A tryptophan on a strand is the landmark of this site, with helices and loops making up much of the surface around it. The target is an N-acetyltransferase domain-containing protein, and the binder is a 67-residue minibinder.

Target sequence: MVRLARDTDLPAFLSLAAEVEHWFGPMVDDPGFTDAVRRGIAGATALVADGPGPLGALLFGGTAPVHKVHWLVVGERARGTGVGRALLAESLRRFVRPPATVEVVTFGPDHPGAVTSGARAFYTALGFTPGEPAAPGPEGGSRQVYRLRVS

Starting binder sequence: SKRRLYLEAYDRADRVLDSDASYREKREAARRFFLRVREIFAGDPPSEFYEELFFYFFDRYFGAAIV

Modelled complex:
Amino acid sequence: MVRLARDTDLPAFLSLAAEVEHWFGPMVDDPGFTDAVRRGIAGATALVADGPGPLGALLFGGTAPVHKVHWLVVGERARGTGVGRALLAESLRRFVRPPATVEVVTFGPDHPGAVTSGARAFYTALGFTPGEPAAPGPEGGSRQVYRLRVS
Amino acid sequence: SKRRLYLEAYDRADRVLDSDASYREKREAARRFFLRVREIFAGDPPSEFYEELFFYFFDRYFGAAIV
Repeated sequence: MVRLARDTDLPAFLSLAAEVEHWFGPMVDDPGFTDAVRRGIAGATALVADGPGPLGALLFGGTAPVHKVHWLVVGERARGTGVGRALLAESLRRFVRPPATVEVVTFGPDHPGAVTSGARAFYTALGFTPGEPAAPGPEGGSRQVYRLRVS
Repeated sequence: SKRRLYLEAYDRADRVLDSDASYREKREAARRFFLRVREIFAGDPPSEFYEELFFYFFDRYFGAAIV
């Protein structure tokens, strides 16, 4: 189900990105986004959850011992079904050597998407703890760092 | 020299992002940075020595975490 992305998976990333542009702003038509995906594929740090159509995808980065999940999107039809957990678990297995920290920036508590998406509860359930506020997105919405210590 | 061109592009974008510019202006500055990086490297993705600087802008403008 979860595997390293290949060059032929670029359309899957674009399809997932299109679903979330209303939350996070334009991606699909921006060369910065497509370049980041290609980097992740070439560097073996991009993951996809495969199924009938793309279920979700993840871009991993940072520098050990502080790793970052730059992008984690589960398709609307696949949300709440364990795909996000599977993508994260595989990223920890492949990329993280303890002791380490994994960071993700998600919605702040007053962002409209915080309640609708369930993202904050998802990370809490996986053992992430809330950290400092992050810079607001270009849409003006609050963001917050979540951290997982991997021992 | 590609490194120097890259750092010059980064500095130009960063000055706009650190200013009182509007969302549209900041978004455009980030877009110009990514286009310039593509130009400097002839369409190939940048190498690993740009990781921190590249993903500084990526996280701010494309970062997404929704499950």

The binder meets the target mainly through its second and third helices and a short strand that pairs with target L72 and V74, beside that tryptophan, W71. All structures and outcomes here are computed predictions, not measurements. Each round makes replacements in the best design so far and is compared with it.

What happens with F41→E, at a position in the binder's second helix that has no steady hold on the target? Predicted binding is stronger, and the replacement is kept. The glutamate forms a salt bridge with target R39, while binder F54 gains contact with target D35 and binder F55 with R39. The benefit may come from the charge pair, or simply from exchanging an oily ring for a polar side chain.

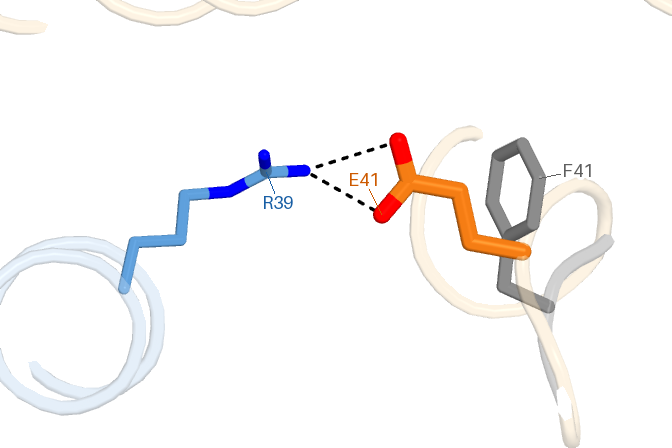
F41→E beside target R39, with the old side chain gray, the new one orange and the target's residues blue. The close-ups each come from a single predicted structure, whose polar contacts are dashed; the text goes by what most predictions agree on, which may be fewer bonds.

In the binder's third helix, F55 rests against target A36, R39 and H70. How does F55→H fare? It weakens predicted binding, so F55 stays. Histidine reaches only H70, which suggests that its smaller, more polar ring covers this patch poorly.

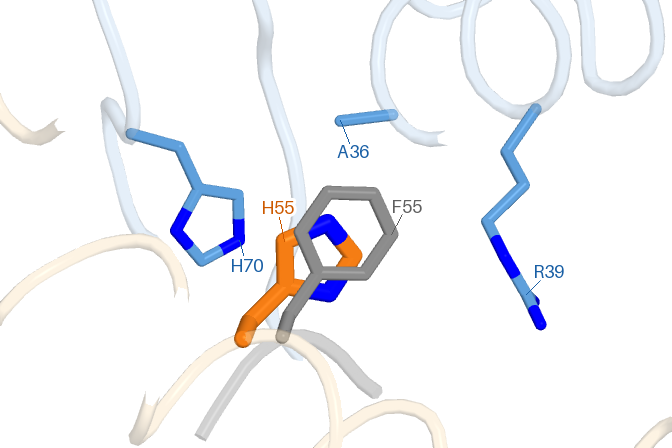
F55→H with target A36, R39 and H70.

What does Y61→V do, where the third-helix tyrosine lies against target P138? It strengthens predicted binding and is carried forward. Valine only grazes target F24, P138 and R143, but binder L17 and R27 now reach P138, and binder F34 meets target P31. Less bulk here may let the rest of the binder settle closer.

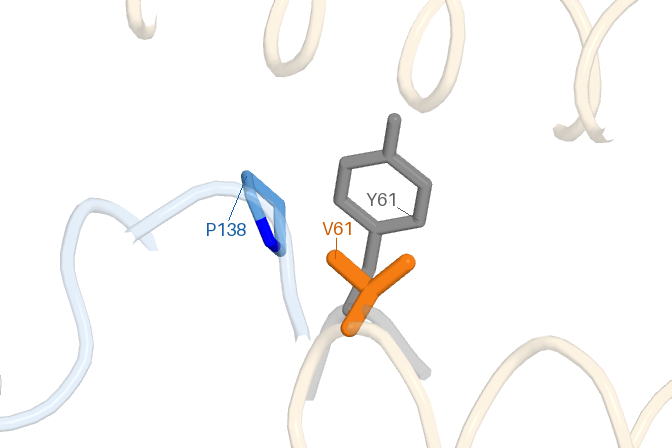
Y61→V beside target P138.

In the second helix, binder Y23 touches target P138 and E139. Binder R27 touches target P26 and P138, hydrogen-bonds to the P26 backbone and forms a salt bridge with target D30. What comes of Y23→N with R27→I? Predicted binding is about the same, and neither is kept. Asparagine retains both neighbours and adds a hydrogen bond to the E139 backbone, while isoleucine stays against both prolines without the polar links. The gain and losses may offset each other.

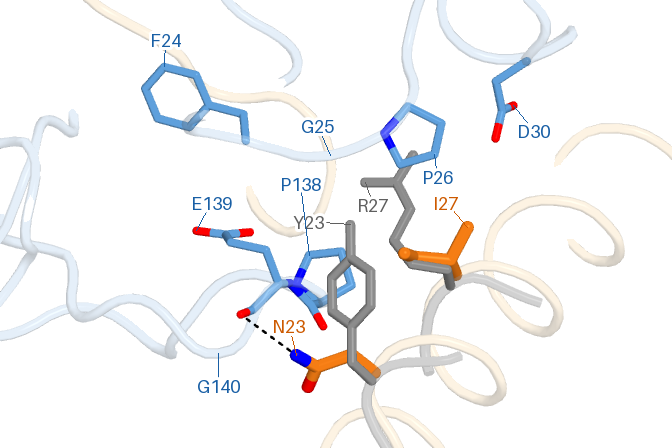
Y23→N and R27→I among target residues including P26, D30, P138 and E139.

Binder F34, in the second helix, covers target P31 and G32. Binder R60, in the third, touches target A135 and makes hydrogen bonds with target P136 and R143. How do F34→Y and R60→H do together? Predicted binding is far weaker, and both are dropped. Tyrosine touches only G32, and histidine has no steady partner. The binder also loses contacts with target P138 and E139, although its strand gains some with target T106 and F107. A looser hold on the P138 loop is a plausible cause, but neither replacement can be blamed alone.

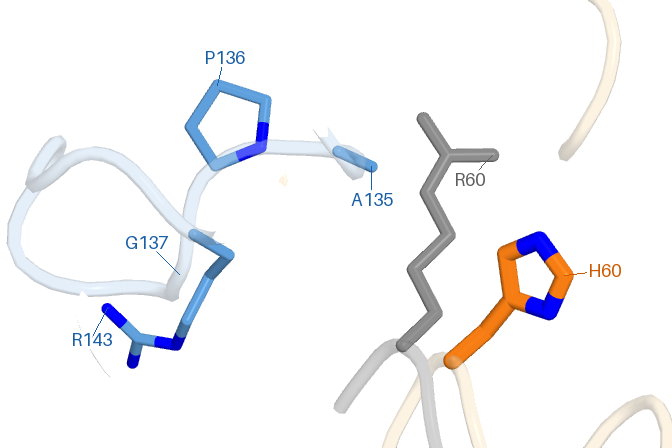
R60→H with target A135, P136, G137 and R143.

The binder's R38, in the second helix, touches target P31 and forms a salt bridge with target D35, while lying near the like charge of the target's own R38. What is the effect of R38→Q? Predicted binding hardly moves, so arginine remains. Glutamine just brushes P31 and D35, and binder F34 loses P31. Giving up an attraction and a repulsion together may leave little net change.

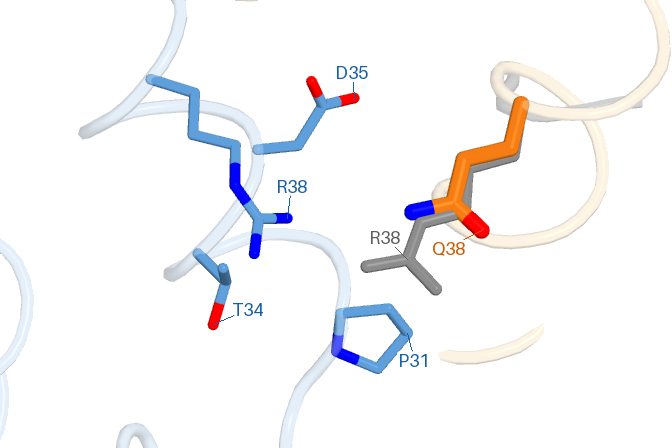
Binder R38→Q with target P31, T34, D35 and R38.

What about F62→M, where the ring at the end of the third helix sits against target M27, D30, G32 and F33? Predicted binding stays level, and F62 is retained. Methionine meets the same residues, though binder R60 loses its hydrogen bond to target P136. A flexible hydrophobic chain seems to fill this space about as well as a ring.

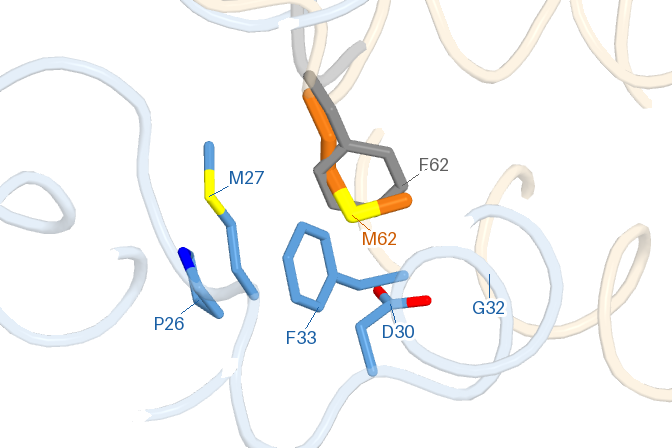
F62→M with target P26, M27, D30, G32 and F33.

In the third helix, binder E51 forms a salt bridge with target R39, and binder F57 has no steady target partner. What follows from E51→N with F57→I? The pair gives stronger predicted binding and joins the best design so far. Asparagine hydrogen-bonds to R39, while isoleucine stays out of steady contact. Binder I66 gains target F107, binder L17 leaves target P138, and binder R60 loses its bond to target P136. These contacts do not clearly explain the gain, and either replacement could be responsible.

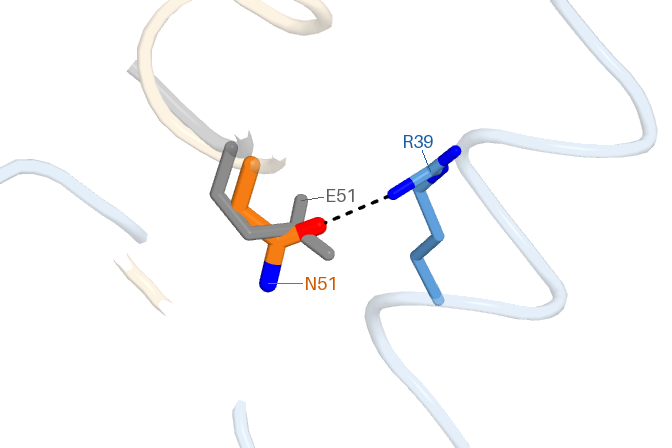
E51→N beside target R39.

Binder F55 lies against target A36, R39 and H70, and binder F62 now meets target M27, D30 and F33. How does F55→Y with F62→M compare? There is little change in predicted binding, and neither is adopted. Tyrosine keeps the ring's contacts and hydrogen-bonds to the backbone of target A36 and G40. Methionine adds target G32, and binder A64 gains a backbone bond to H70. Since F62→M alone makes little difference, tyrosine appears tolerated too, its new bonds perhaps only repaying the cost of taking a hydroxyl out of water.

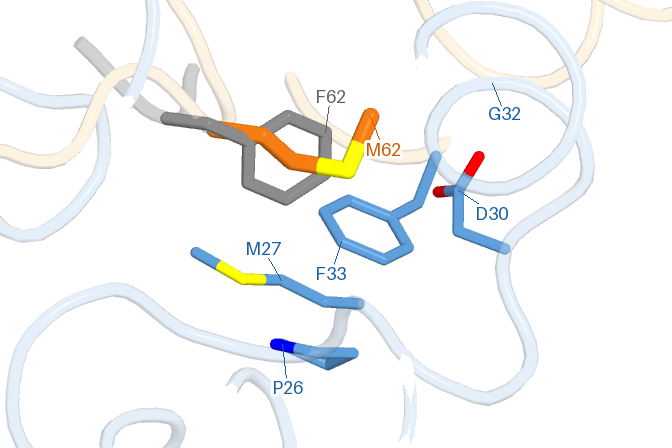
F62→M, one of this round's replacements, with target P26, M27, D30, G32 and F33.

What does P46→Q do in the binder loop before the third helix, where proline lightly touches target R39? Predicted binding is much the same, so proline stays. Glutamine finds no steady partner, and binder V61 settles against target P138. Position 46 probably contributes little to the interface.

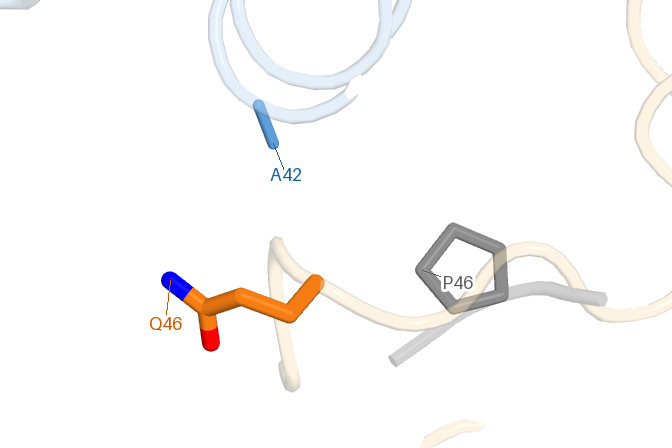
P46→Q near target A42, with the old binder laid onto the new pose.

Binder I66, in the strand, touches target V20, W23, F24 and F107, and its backbone pairs with target L72 and V74. What happens when I66→V comes with F62→L, at the ring facing target M27, D30 and F33? Predicted binding holds steady, and the pair is set aside. Both new residues preserve the old contacts, leucine adds target G32, and binder A65 meets target T106. Somewhat smaller hydrophobic side chains appear sufficient here.

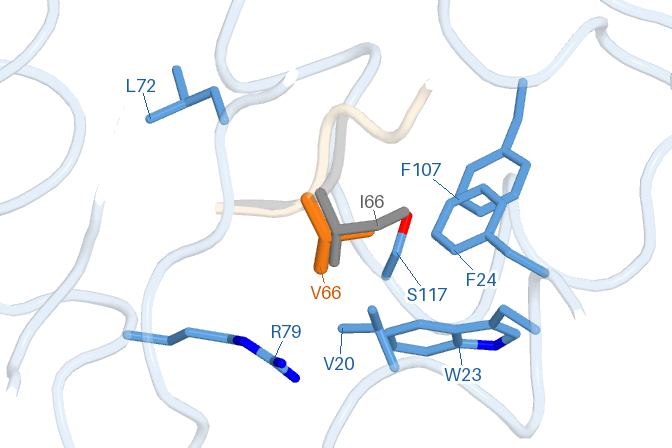
I66→V among target residues including V20, W23, F24, L72 and F107.

In the second helix, binder R31 touches target P31, and binder F34 touches target P31 and G32. How does the design respond to R31→E with F34→N? Its predicted binding weakens, and both are discarded. Glutamate puts a negative charge near target D30, asparagine reaches only G32, and binder L35 and R38 also lose contacts. Charge repulsion and poorer cover of P31 could each contribute.

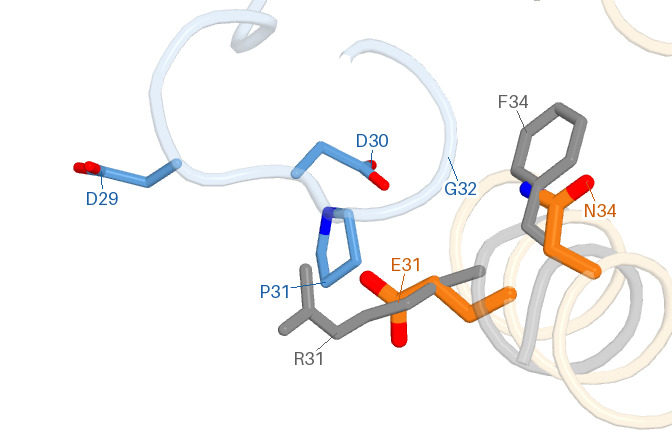
R31→E and F34→N with target D29, D30, P31 and G32.

Binder F55 spans target A36, R39 and H70, while binder R60 touches target A135 and bonds through its backbone to target R143. What results from F55→S with R60→V? Predicted binding is much weaker, so neither is kept. Serine scarcely reaches H70, and valine only skims target P136, G137, P138 and R143. Shortening both side chains probably loosens separate parts of the interface, though the share of each is unknown.

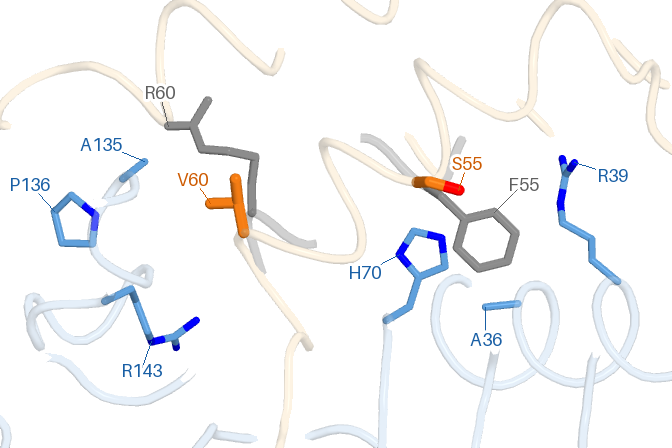
F55→S and R60→V with target A36, R39, H70, A135, P136 and R143.

What does E41→R do, reversing the charge of a binder residue that pairs with target R39? Predicted binding is roughly unchanged, and glutamate stays. Arginine makes no steady target contact, so the salt bridge looks dispensable in this design. The first round's gain may owe more to replacing phenylalanine with a polar residue, although the binder has since changed elsewhere.

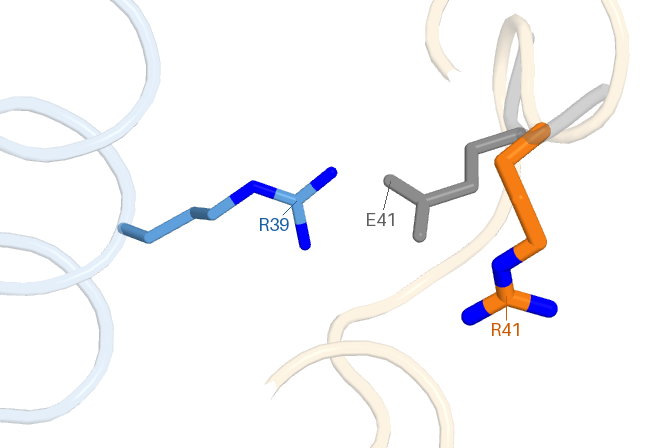
E41→R beside target R39.

Binder R27 engages target P26, D30 and P138, and binder F54, in the third helix, lies along target G32, D35, A36 and R39. How does R27→Y with F54→A turn out? Weaker predicted binding rules the pair out. Tyrosine keeps P26 and hydrogen-bonds to D30, but gives up the salt bridge, the P26 backbone bond and P138. Alanine only just reaches R39, and contacts elsewhere shift both ways. Losing the broad ring is a likely cost, but it cannot be separated from the change at position 27.

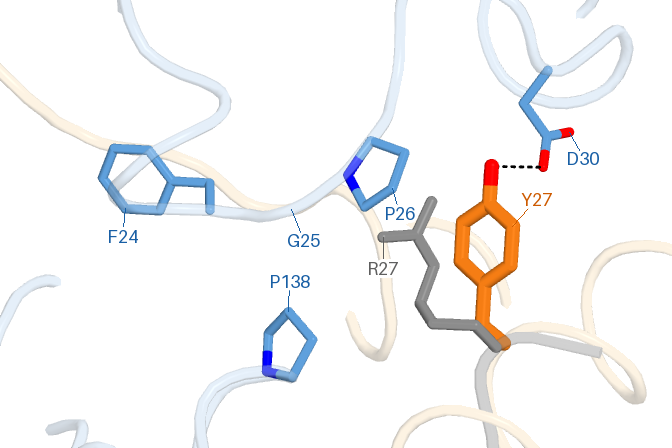
R27→Y with target F24, G25, P26, D30 and P138.

What of F55→G alone, at the binder ring that meets target A36, R39 and H70? Predicted binding is weaker, and phenylalanine stays. Only a faint contact with H70 survives, and glycine may also destabilize the helix. Taken with the histidine, tyrosine and serine variants, this suggests that the position needs a large aromatic side chain.

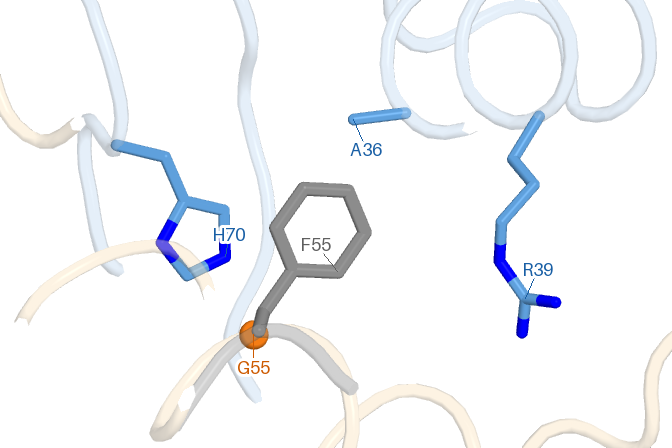
F55→G with target A36, R39 and H70.

What happens with Y50→S, where the third-helix tyrosine has no steady target contact? Predicted binding becomes stronger, and serine is kept. It lightly touches target R39, while binder R38 loses contact with target P31. Removing bulk near R39 might help, but the contacts offer no clear explanation.

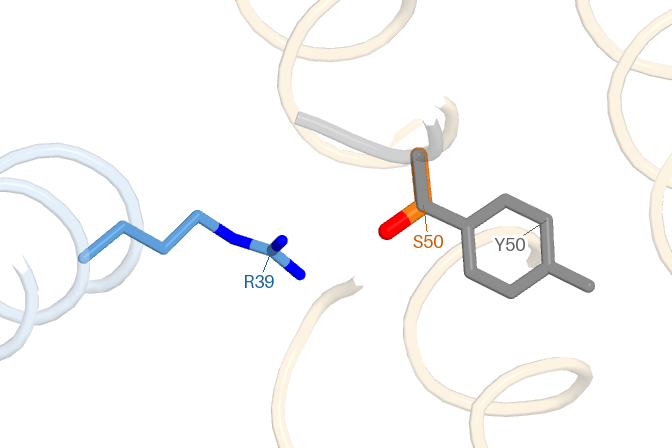
Y50→S beside target R39.

Binder D59, in the third helix, touches and hydrogen-bonds to target H70, and its backbone bonds to target R143. How does D59→Y fare? The replacement weakens predicted binding and is dropped. Tyrosine keeps the backbone bond but trades H70 for target V105. Binder F62 loses target G32 and binder A64 loses target W71, though binder R27 gains a bond to the backbone of target F24. The short, polar aspartate probably suits H70 in a way the bulky ring cannot.

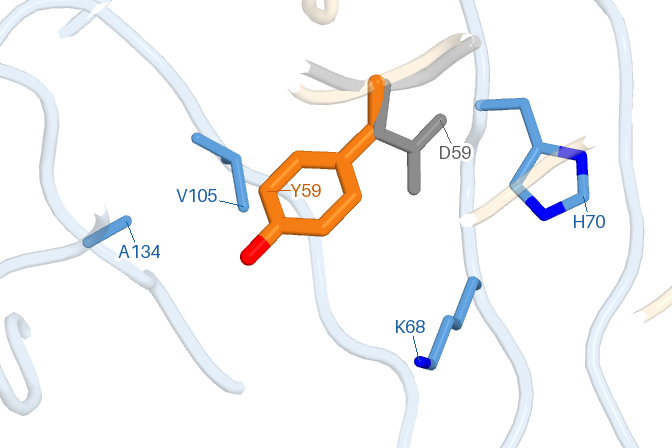
D59→Y with target K68, H70, V105 and A134.

The best design overall carries F41→E, Y50→S, E51→N, F57→I and Y61→V. Its predicted binding is far stronger than that of the starting design, and its interface is modelled with confidence.

Final binder sequence: SKRRLYLEAYDRADRVLDSDASYREKREAARRFFLRVREIEAGDPPSEFSNELFFYIFDRVFGAAIV

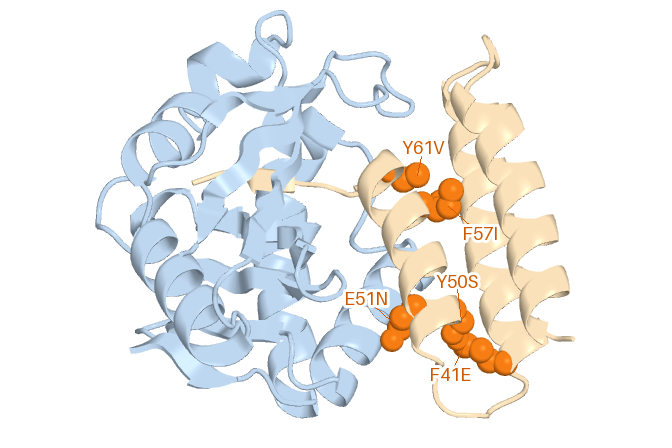
The whole final complex, with the target pale blue, the binder pale orange and side chains that differ from the start as orange spheres.

Against this target, the predictions favor a hydrophobic face on the binder's third helix, with F54, F55, F58 and F62 covering the target surface around F33, A36, H70 and W71. Position 55 does best with phenylalanine or tyrosine, whereas 62 also accepts methionine or leucine. Beside them, aspartate at 59 supplies a hydrogen bond to target H70. The binder's strand pairs through A64 and I66 with target L72 and V74, and either isoleucine or valine appears to serve at 66.

Around this core, the predictions favor compact valine over tyrosine at binder position 61, and polar residues at 41, 50 and perhaps 51 near target R39, with no clear need for a salt bridge. They also support keeping binder F34, F54 and R60 and avoiding a negative charge near target D30, though that evidence comes only from paired replacements. The clearest things to avoid are histidine or a very small residue at 55 and a bulky ring in place of D59.